Designing an antibody Fv against Shimia PqqD

The target was coenzyme PQQ synthesis protein D (PqqD) from Shimia, possibly one domain of it: MKNVGYQNASLCWQAARECSVETNSKGAILTERACGTRHYLNATAAIVYLLCDKCHSTEDIAGFIAEQFSLENLPIDDVQGALDQLQAKGLIQRG

The starting Fv, with heavy (H:) and light (L:) chains each numbered sequentially: VH: QVQLKESGPGLVAPSQSLSITCTVSGFSHTSYADHWVRQPPGKGLEWLGVIFTKGLTFYNSALMSRVSISKDNSKSQVFLKMKSLQTDDTAMYYCARDELPPRGGRANFEYWGQGTSVTVSS VL: QAVVTQESALTTSPGETVTLTCRSSTGAVTTIHYANWVQEKPDHLFTGLIGGTSKRFPGVPARFSGSLIGDKAALTITGAQTEDEAIYFCALLYNGQWVFGGGTKLTVL

Structure prediction before any mutation:
Amino acid sequence: MKNVGYQNASLCWQAARECSVETNSKGAILTERACGTRHYLNATAAIVYLLCDKCHSTEDIAGFIAEQFSLENLPIDDVQGALDQLQAKGLIQRG
Amino acid sequence: QVQLKESGPGLVAPSQSLSITCTVSGFSHTSYADHWVRQPPGKGLEWLGVIFTKGLTFYNSALMSRVSISKDNSKSQVFLKMKSLQTDDTAMYYCARDELPPRGGRANFEYWGQGTSVTVSS
Amino acid sequence: QAVVTQESALTTSPGETVTLTCRSSTGAVTTIHYANWVQEKPDHLFTGLIGGTSKRFPGVPARFSGSLIGDKAALTITGAQTEDEAIYFCALLYNGQWVFGGGTKLTVL
Repeated sequence: MKNVGYQNASLCWQAARECSVETNSKGAILTERACGTRHYLNATAAIVYLLCDKCHSTEDIAGFIAEQFSLENLPIDDVQGALDQLQAKGLIQRG
Repeated sequence: QVQLKESGPGLVAPSQSLSITCTVSGFSHTSYADHWVRQPPGKGLEWLGVIFTKGLTFYNSALMSRVSISKDNSKSQVFLKMKSLQTDDTAMYYCARDELPPRGGRANFEYWGQGTSVTVSS
Repeated sequence: QAVVTQESALTTSPGETVTLTCRSSTGAVTTIHYANWVQEKPDHLFTGLIGGTSKRFPGVPARFSGSLIGDKAALTITGAQTEDEAIYFCALLYNGQWVFGGGTKLTVL
């Protein structure tokens, strides 16, 4: 099923702007290439941002995090909160 | 037919740093994950870490202070850096790739490189 | 740290069915551990066989299958062939950490 295409591309998240990314254990610093504006992301927001690759919906991001950190429940609310903040900053958009 | 090839220094002195490059070819995908794995002489496999397409990384917790994984998507290259090498870091070092489905977040060990030998010795 | 245990060696004959197992020190292996099976042939030739417990990768012969049997992940070779003589590693995922078993040397006589 390699690259069969996206499911519901309008439900997937992607970067809205070109940014360079500098990560560390506490999160990430994004620098917009067009204007040099910096954004400081905590660890959760950094992971969420880096999964906005045109292939992940909100539920897909929550599922990834649940698997990665062995969570019993999908962290939908935390993920949606991070997406809302990233979107409000104009860093991500729906497909 | 995805192909991976590791390239490294061969011999490294103790306390120095290691840099290995994995070059990946034979694909045209936008979503994948690349692992680094090593095998010390006469021993089993030890996972070092993984990097996803947009630079998200996870590391073996026992080694994370010394290991860094990065990539250059324009050159189809993945990099492993390890610092403060000691003789017990002597191993074959491999990269392995999983070509993720559109919604995949679980990185399997589907394709492997041939490995590169690294010896840490005075 | 979790320990993943495999048989150190198994012997089979061409045409026989053989099952290799993968045990976790933390308890039963389930689908959340996303078991992978990897084959090593001489001169460090590694090939992925199975991921996500039971998904055979493209190009892997149909005689290889992955499953959960009791509390273990299992790799079954139905109708073993002489070229299946190799070392087989399993890997299990624990809270974002991959742990490999010690490998099973399969001899096909």

Nothing here was measured; every structure and outcome came from a computational prediction.

The first variant carried H:F58H in CDR-H2, where H:Phe58 rested against the target's Phe64, Gln68 and Phe69 (target residues carry no prefix). It was predicted to bind much more weakly than the starting design and could not be placed reliably on the target. Histidine is smaller and more polar than phenylalanine, so it was probably a poor partner for this largely aromatic stretch of helix. The starting design remained the template, the best design so far and the basis for each new change.

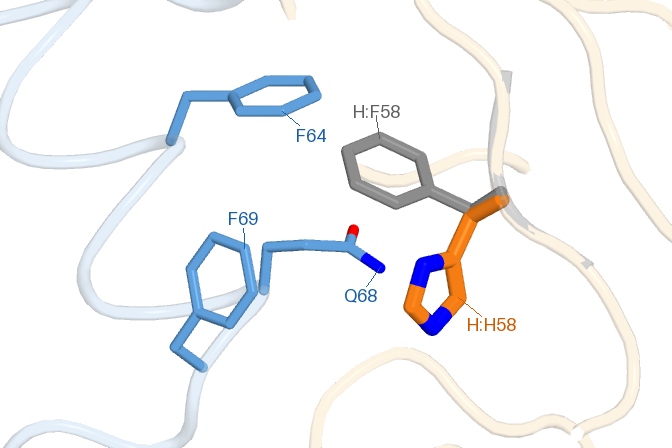
H:F58H laid onto the template's pose near Phe64, Gln68 and Phe69, with the old side chain gray, the new one orange and target residues blue. Dashes in these pictures mark polar contacts in a single prediction; only those that persist from model to model count as bonds in the text.

In CDR-L3, L:G96R replaced a glycine whose backbone formed a hydrogen bond with the backbone of Gln68. Predicted affinity increased greatly. The arginine kept that bond and also lay against Gln68 and Phe69. Elsewhere, H:Ser31 gained a hydrogen bond to Asp53 and contact with Cys55, while the backbone of H:Gly105 bonded to Gln68. The long side chain probably covered surface that glycine had left bare and helped seat the other loops. This variant became the template.

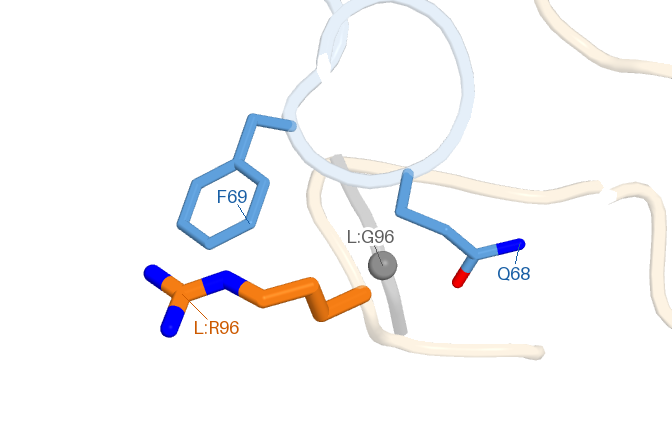
L:G96R beside Gln68 and Phe69.

H:L56Y altered a CDR-H2 leucine that nestled among Ile47, Leu50, Leu51 and Phe64. The variant came out far behind in the prediction. The tyrosine missed Ile47 and the Fv shifted. New contacts formed, including a salt bridge from H:Lys54 to Asp53, but H:Ser31 lost Asp53 and Cys55, and H:Phe52 lost Phe64. The ring seemed too bulky for this hydrophobic patch to accept without displacing the binder.

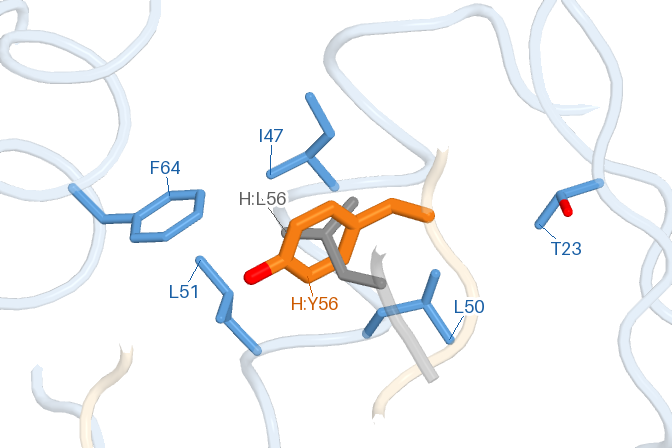
H:L56Y with Thr23, Ile47, Leu50, Leu51 and Phe64.

L:R96A shortened the arginine that touched Gln68 and Phe69 and made the backbone bond to Gln68. The modelled interaction got much weaker. Alanine preserved the backbone bond and still reached Phe69, but it no longer packed against Gln68. Contacts from H:Ser31 to Cys55, H:Gly105 to Gln68 and L:Tyr34 to Glu67 also disappeared. A methyl group was apparently too short to do the arginine's work.

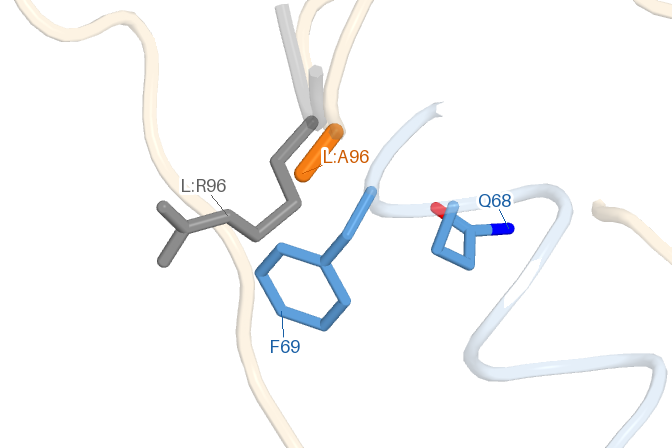
L:R96A next to Gln68 and Phe69.

One position earlier, L:N95L replaced an asparagine that touched Phe69 and hydrogen-bonded through its backbone to Ser70. This change was expected to reduce affinity sharply, and no dependable pose emerged. Leucine can make the same backbone bond in principle, so the old contacts did not explain the result. Asparagine often stabilizes tight turns, and it may have been holding CDR-L3 in shape.

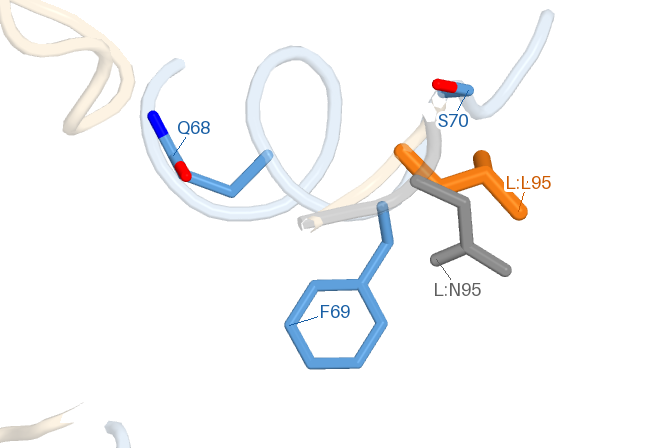
L:N95L laid onto the template's pose near Gln68, Phe69 and Ser70.

H:L56F returned to the leucine lying against Ile47, Leu50, Leu51 and Phe64. Predicted affinity decreased steeply. Phenylalanine retained Ile47, Leu50 and Phe64 but missed Leu51, and the pose moved again. H:Lys54 gained a salt bridge to Asp53 while leaving Leu50, and H:Ser31 lost Asp53 and Cys55. Since phenylalanine lacks tyrosine's hydroxyl, the likely difficulty in both variants was the size and shape of the ring.

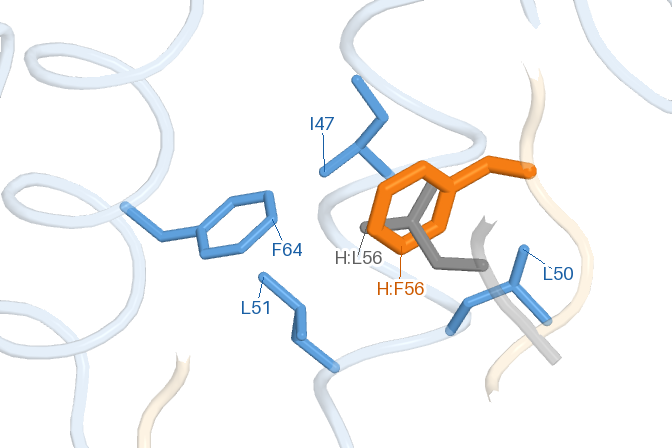
H:L56F among Ile47, Leu50, Leu51 and Phe64.

In CDR-H3, H:D98E lengthened an aspartate that had no consistent contact with the target. The variant was predicted to bind more tightly. The glutamate ended up near Glu67, a pairing of like charges that would normally be unfavorable, so its own surroundings did not account for the gain. The pose shifted, however, bringing H:Pro101 against Cys55 and Asp60, while contacts from H:Leu56 to Leu51, H:Gly105 to Gln68 and L:Asn95 to Phe69 were lost. The benefit may have come indirectly, from a better seating of CDR-H3. This variant, which also carried L:G96R, became the template.

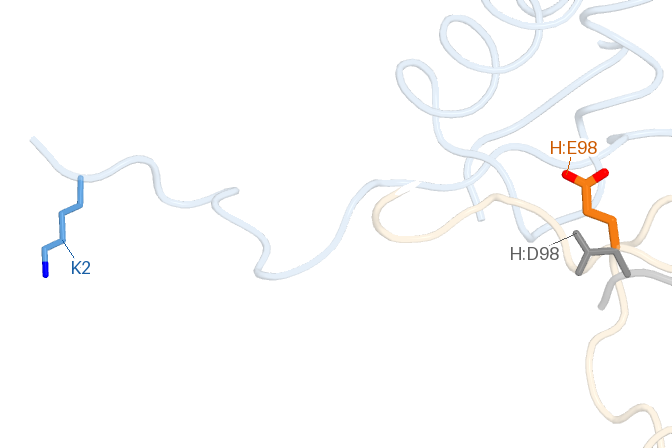
H:D98E with the target's Lys2.

H:A107S added a hydroxyl to another CDR-H3 residue that made no lasting target contact. Predicted affinity was essentially unchanged, and the template was kept. The serine found no partner on the target either, which probably explained its lack of effect. H:Glu98 was no longer close to Glu67, but relieving that pairing brought no evident benefit.

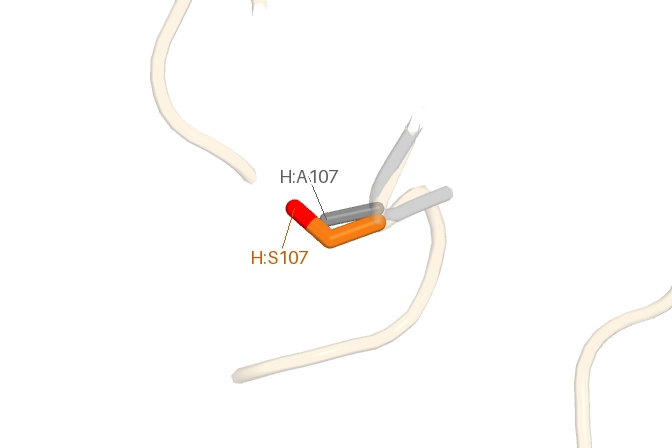
H:A107S, with no target residue close enough to be drawn.

Next door, H:R106T removed an arginine that lay against Glu67 and formed a salt bridge with it. The variant came out about level with the template in the prediction and was not adopted. Threonine made no stable contact with the target, so the salt bridge appeared dispensable. Charge pairs at a protein surface often contribute little, because each partner gives up favorable interactions with water to form them.

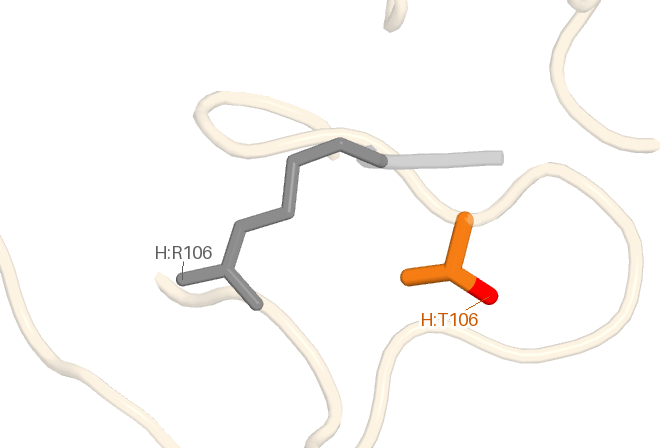
H:R106T, with the template laid onto the variant's pose and no target residue close enough to be drawn.

H:F58L exchanged the phenylalanine, which in this template touched Phe64 and Gln68, for an aliphatic side chain. The modelled interaction became far weaker, and the Fv had no trustworthy placement. Taken with the histidine variant, this suggested that neither a ring alone nor hydrophobicity alone was enough. The site seemed to need the broad, flat, nonpolar face of phenylalanine.

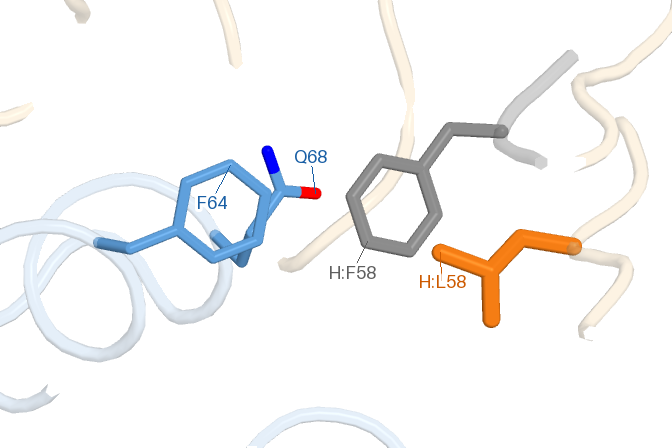
H:F58L beside Phe64 and Gln68.

Also in CDR-H2, H:F52W enlarged a ring that leaned on Phe64. This variant fell well behind in the prediction. Tryptophan kept Phe64 and reached Gln68 as well, but H:Pro101 lost its contact with Asp60. The larger ring may have crowded neighboring CDR-H3, although these modest contact changes did not fully explain so large a drop.

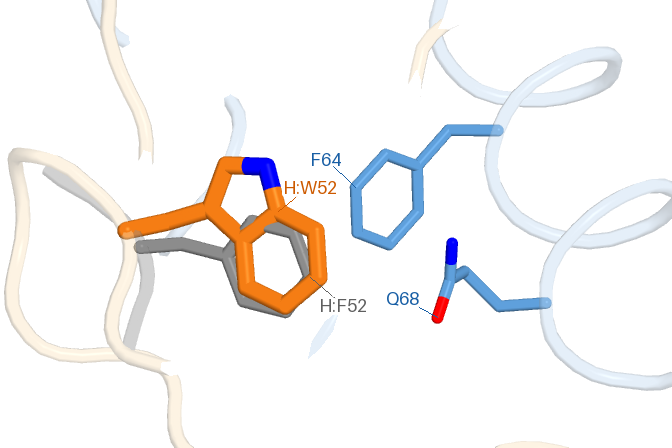
H:F52W with Phe64 and Gln68.

H:L100I moved the branch point of a CDR-H3 side chain that only grazed His56. The change was expected to reduce affinity greatly. Isoleucine had no regular contact with the target. Although L:Ile32 picked up Ser70, H:Ser31 lost Asp53 and Cys55, and H:Pro101 also lost Cys55. Branching close to the backbone restricts a loop's shape, so the leucine probably mattered by positioning its neighbors against the target loop around Cys55.

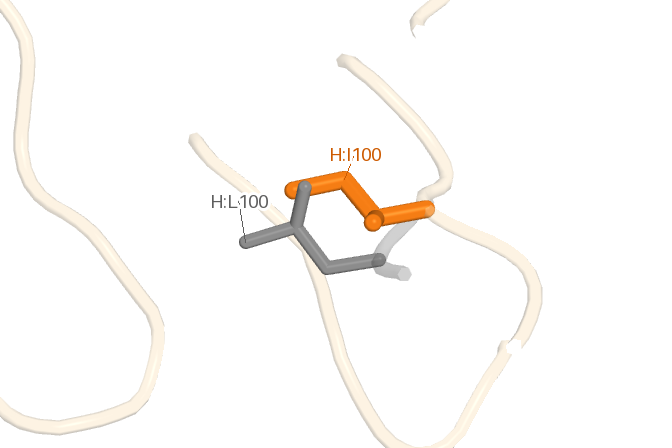
H:L100I, with the template laid onto the variant's pose and no target residue close enough to be drawn.

In CDR-L1, L:Y34N replaced a tyrosine that packed against Glu67. The modelled interaction stayed about as strong, and the template stood. Asparagine formed a hydrogen bond to Glu67, while H:Glu98 again lost its proximity to that residue. The polar contact may have made up for the lost packing, or neither may have contributed much.

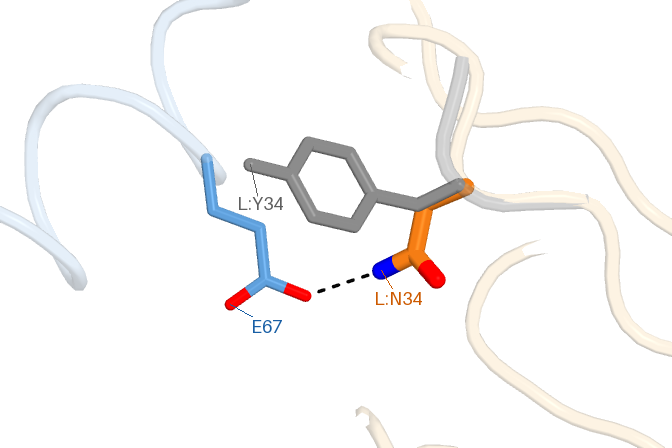
L:Y34N beside Glu67.

In the same loop, L:I32V trimmed a carbon from the isoleucine touching Glu72. Predicted affinity hardly moved, so the change was not carried forward. Valine still reached Glu72, suggesting that the extra carbon added little against this charged loop residue.

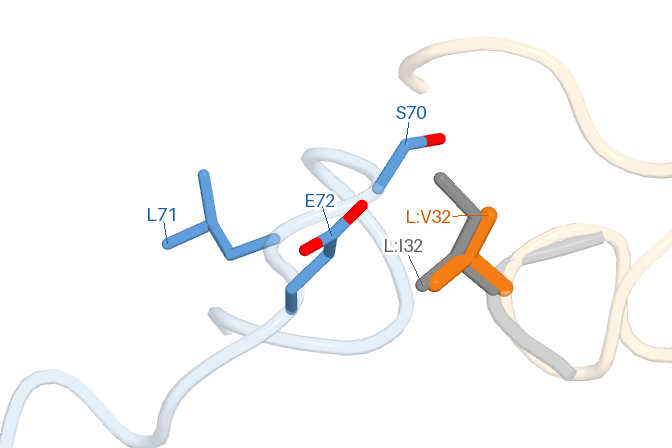
L:I32V near Ser70, Leu71 and Glu72.

L:R96V put a short, branched residue in place of the arginine that bonded to the Gln68 backbone and covered Gln68 and Phe69. The variant was predicted to bind far more weakly, and its position on the target was uncertain. Glycine, alanine and valine had now all trailed arginine, which pointed to a need for reach. None of them, however, separated the role of arginine's length from that of its charge.

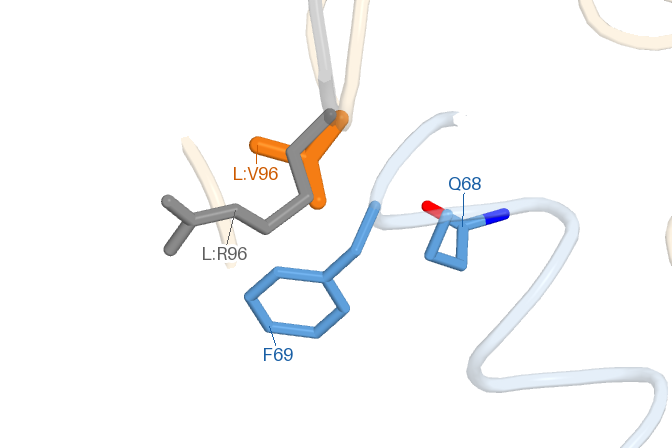
L:R96V laid onto the template's pose near Gln68 and Phe69.

H:R106H revisited the arginine that packed against Glu67 and paired with its charge. The prediction put this variant roughly even with the template, which was retained. Histidine still touched Glu67 but formed no salt bridge. As with threonine, the result suggested that a positive charge here was optional.

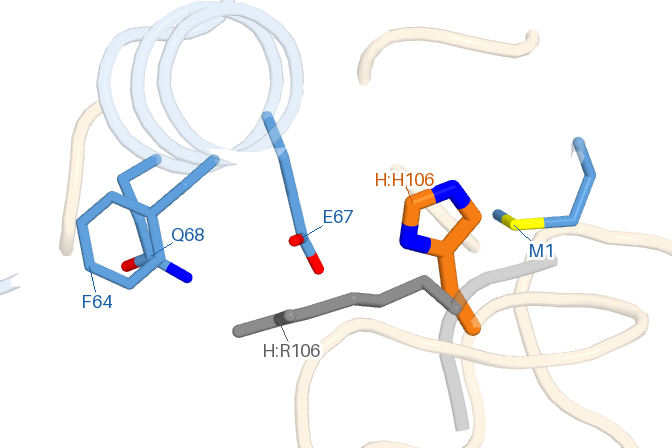
H:R106H with Met1, Phe64, Glu67 and Gln68.

H:L56V shortened the leucine that, in the current template, contacted Ile47, Leu50 and Phe64. Predicted affinity decreased by a wide margin. The pose shifted, and valine met Thr23, Ala46 and Leu50, having lost Ile47 and Phe64. H:Phe58 picked up Ile47, but H:Ser31 and H:Pro101 both left Cys55, and H:Pro101 also left Asp60. With larger and smaller residues all moving the binder, leucine appeared to have the length and shape that matched this patch.

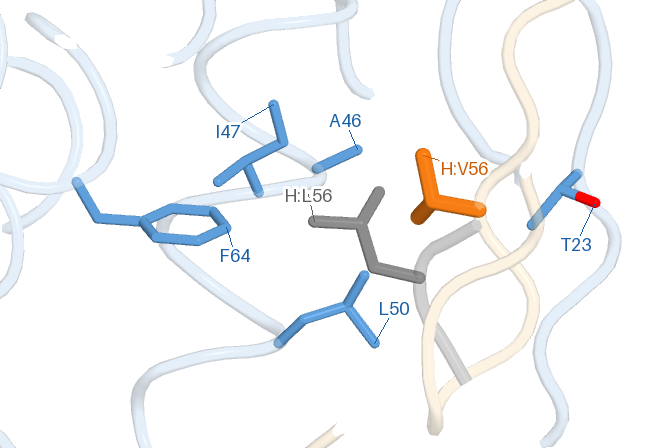
H:L56V with Thr23, Ala46, Ile47, Leu50 and Phe64.

H:N108Y replaced a CDR-H3 asparagine that hydrogen-bonded to Glu67. No clear change in affinity was predicted, and the variant was not adopted. Tyrosine also bonded to Glu67 and added packing against it. There was evidently room for a ring, but more contact with this glutamate seemed to offer little.

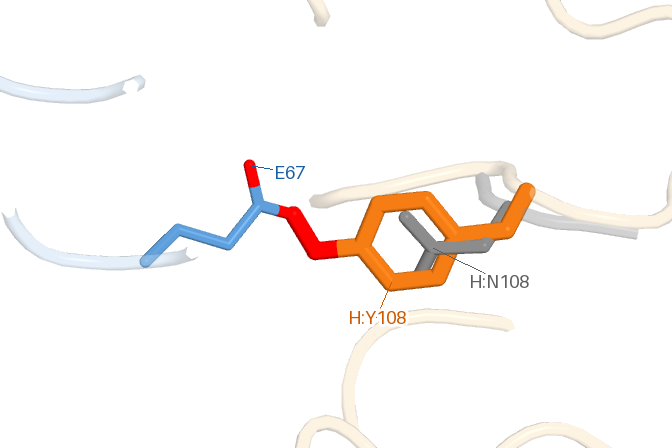
H:N108Y beside Glu67.

The best design overall carried L:G96R and H:D98E. It was predicted to bind much more tightly than the starting Fv, with a confidently modelled interface. Its sequence was: VH: QVQLKESGPGLVAPSQSLSITCTVSGFSHTSYADHWVRQPPGKGLEWLGVIFTKGLTFYNSALMSRVSISKDNSKSQVFLKMKSLQTDDTAMYYCAREELPPRGGRANFEYWGQGTSVTVSS VL: QAVVTQESALTTSPGETVTLTCRSSTGAVTTIHYANWVQEKPDHLFTGLIGGTSKRFPGVPARFSGSLIGDKAALTITGAQTEDEAIYFCALLYNRQWVFGGGTKLTVL

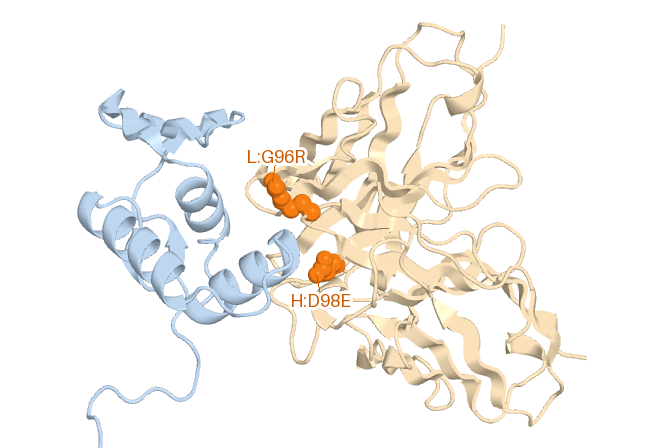
The whole final complex, with the target pale blue, the binder pale orange and the side chains that differ from the start as orange spheres.

The predictions favored a closely fitted hydrophobic core, supplied by CDR-H2, against the target's Ile47, Leu50 and Phe64. Leucine suited H:56, where aromatic rings and the shorter valine all displaced the binder. Phenylalanine was favored over histidine and leucine at H:58, and over tryptophan at H:52. Alongside this core, the predictions preferred a long arginine at L:96, covering Gln68 and Phe69 while its backbone bonded to Gln68, and asparagine rather than leucine at L:95, next to Ser70.

They also favored keeping H:Ser31 and H:Pro101 against the target surface formed by Asp53, Cys55 and Asp60. Glutamate at H:98 and leucine at H:100 seemed to support that arrangement indirectly. By contrast, H:106, H:107, H:108, L:32 and L:34 tolerated the single changes tried, and reworking their contacts with Glu67 or Glu72 brought no predicted gain. The changes to avoid were those that resized the hydrophobic core, shortened L:Arg96 or risked reshaping the CDR3 loops at H:100 and L:95, even when the substitution looked conservative.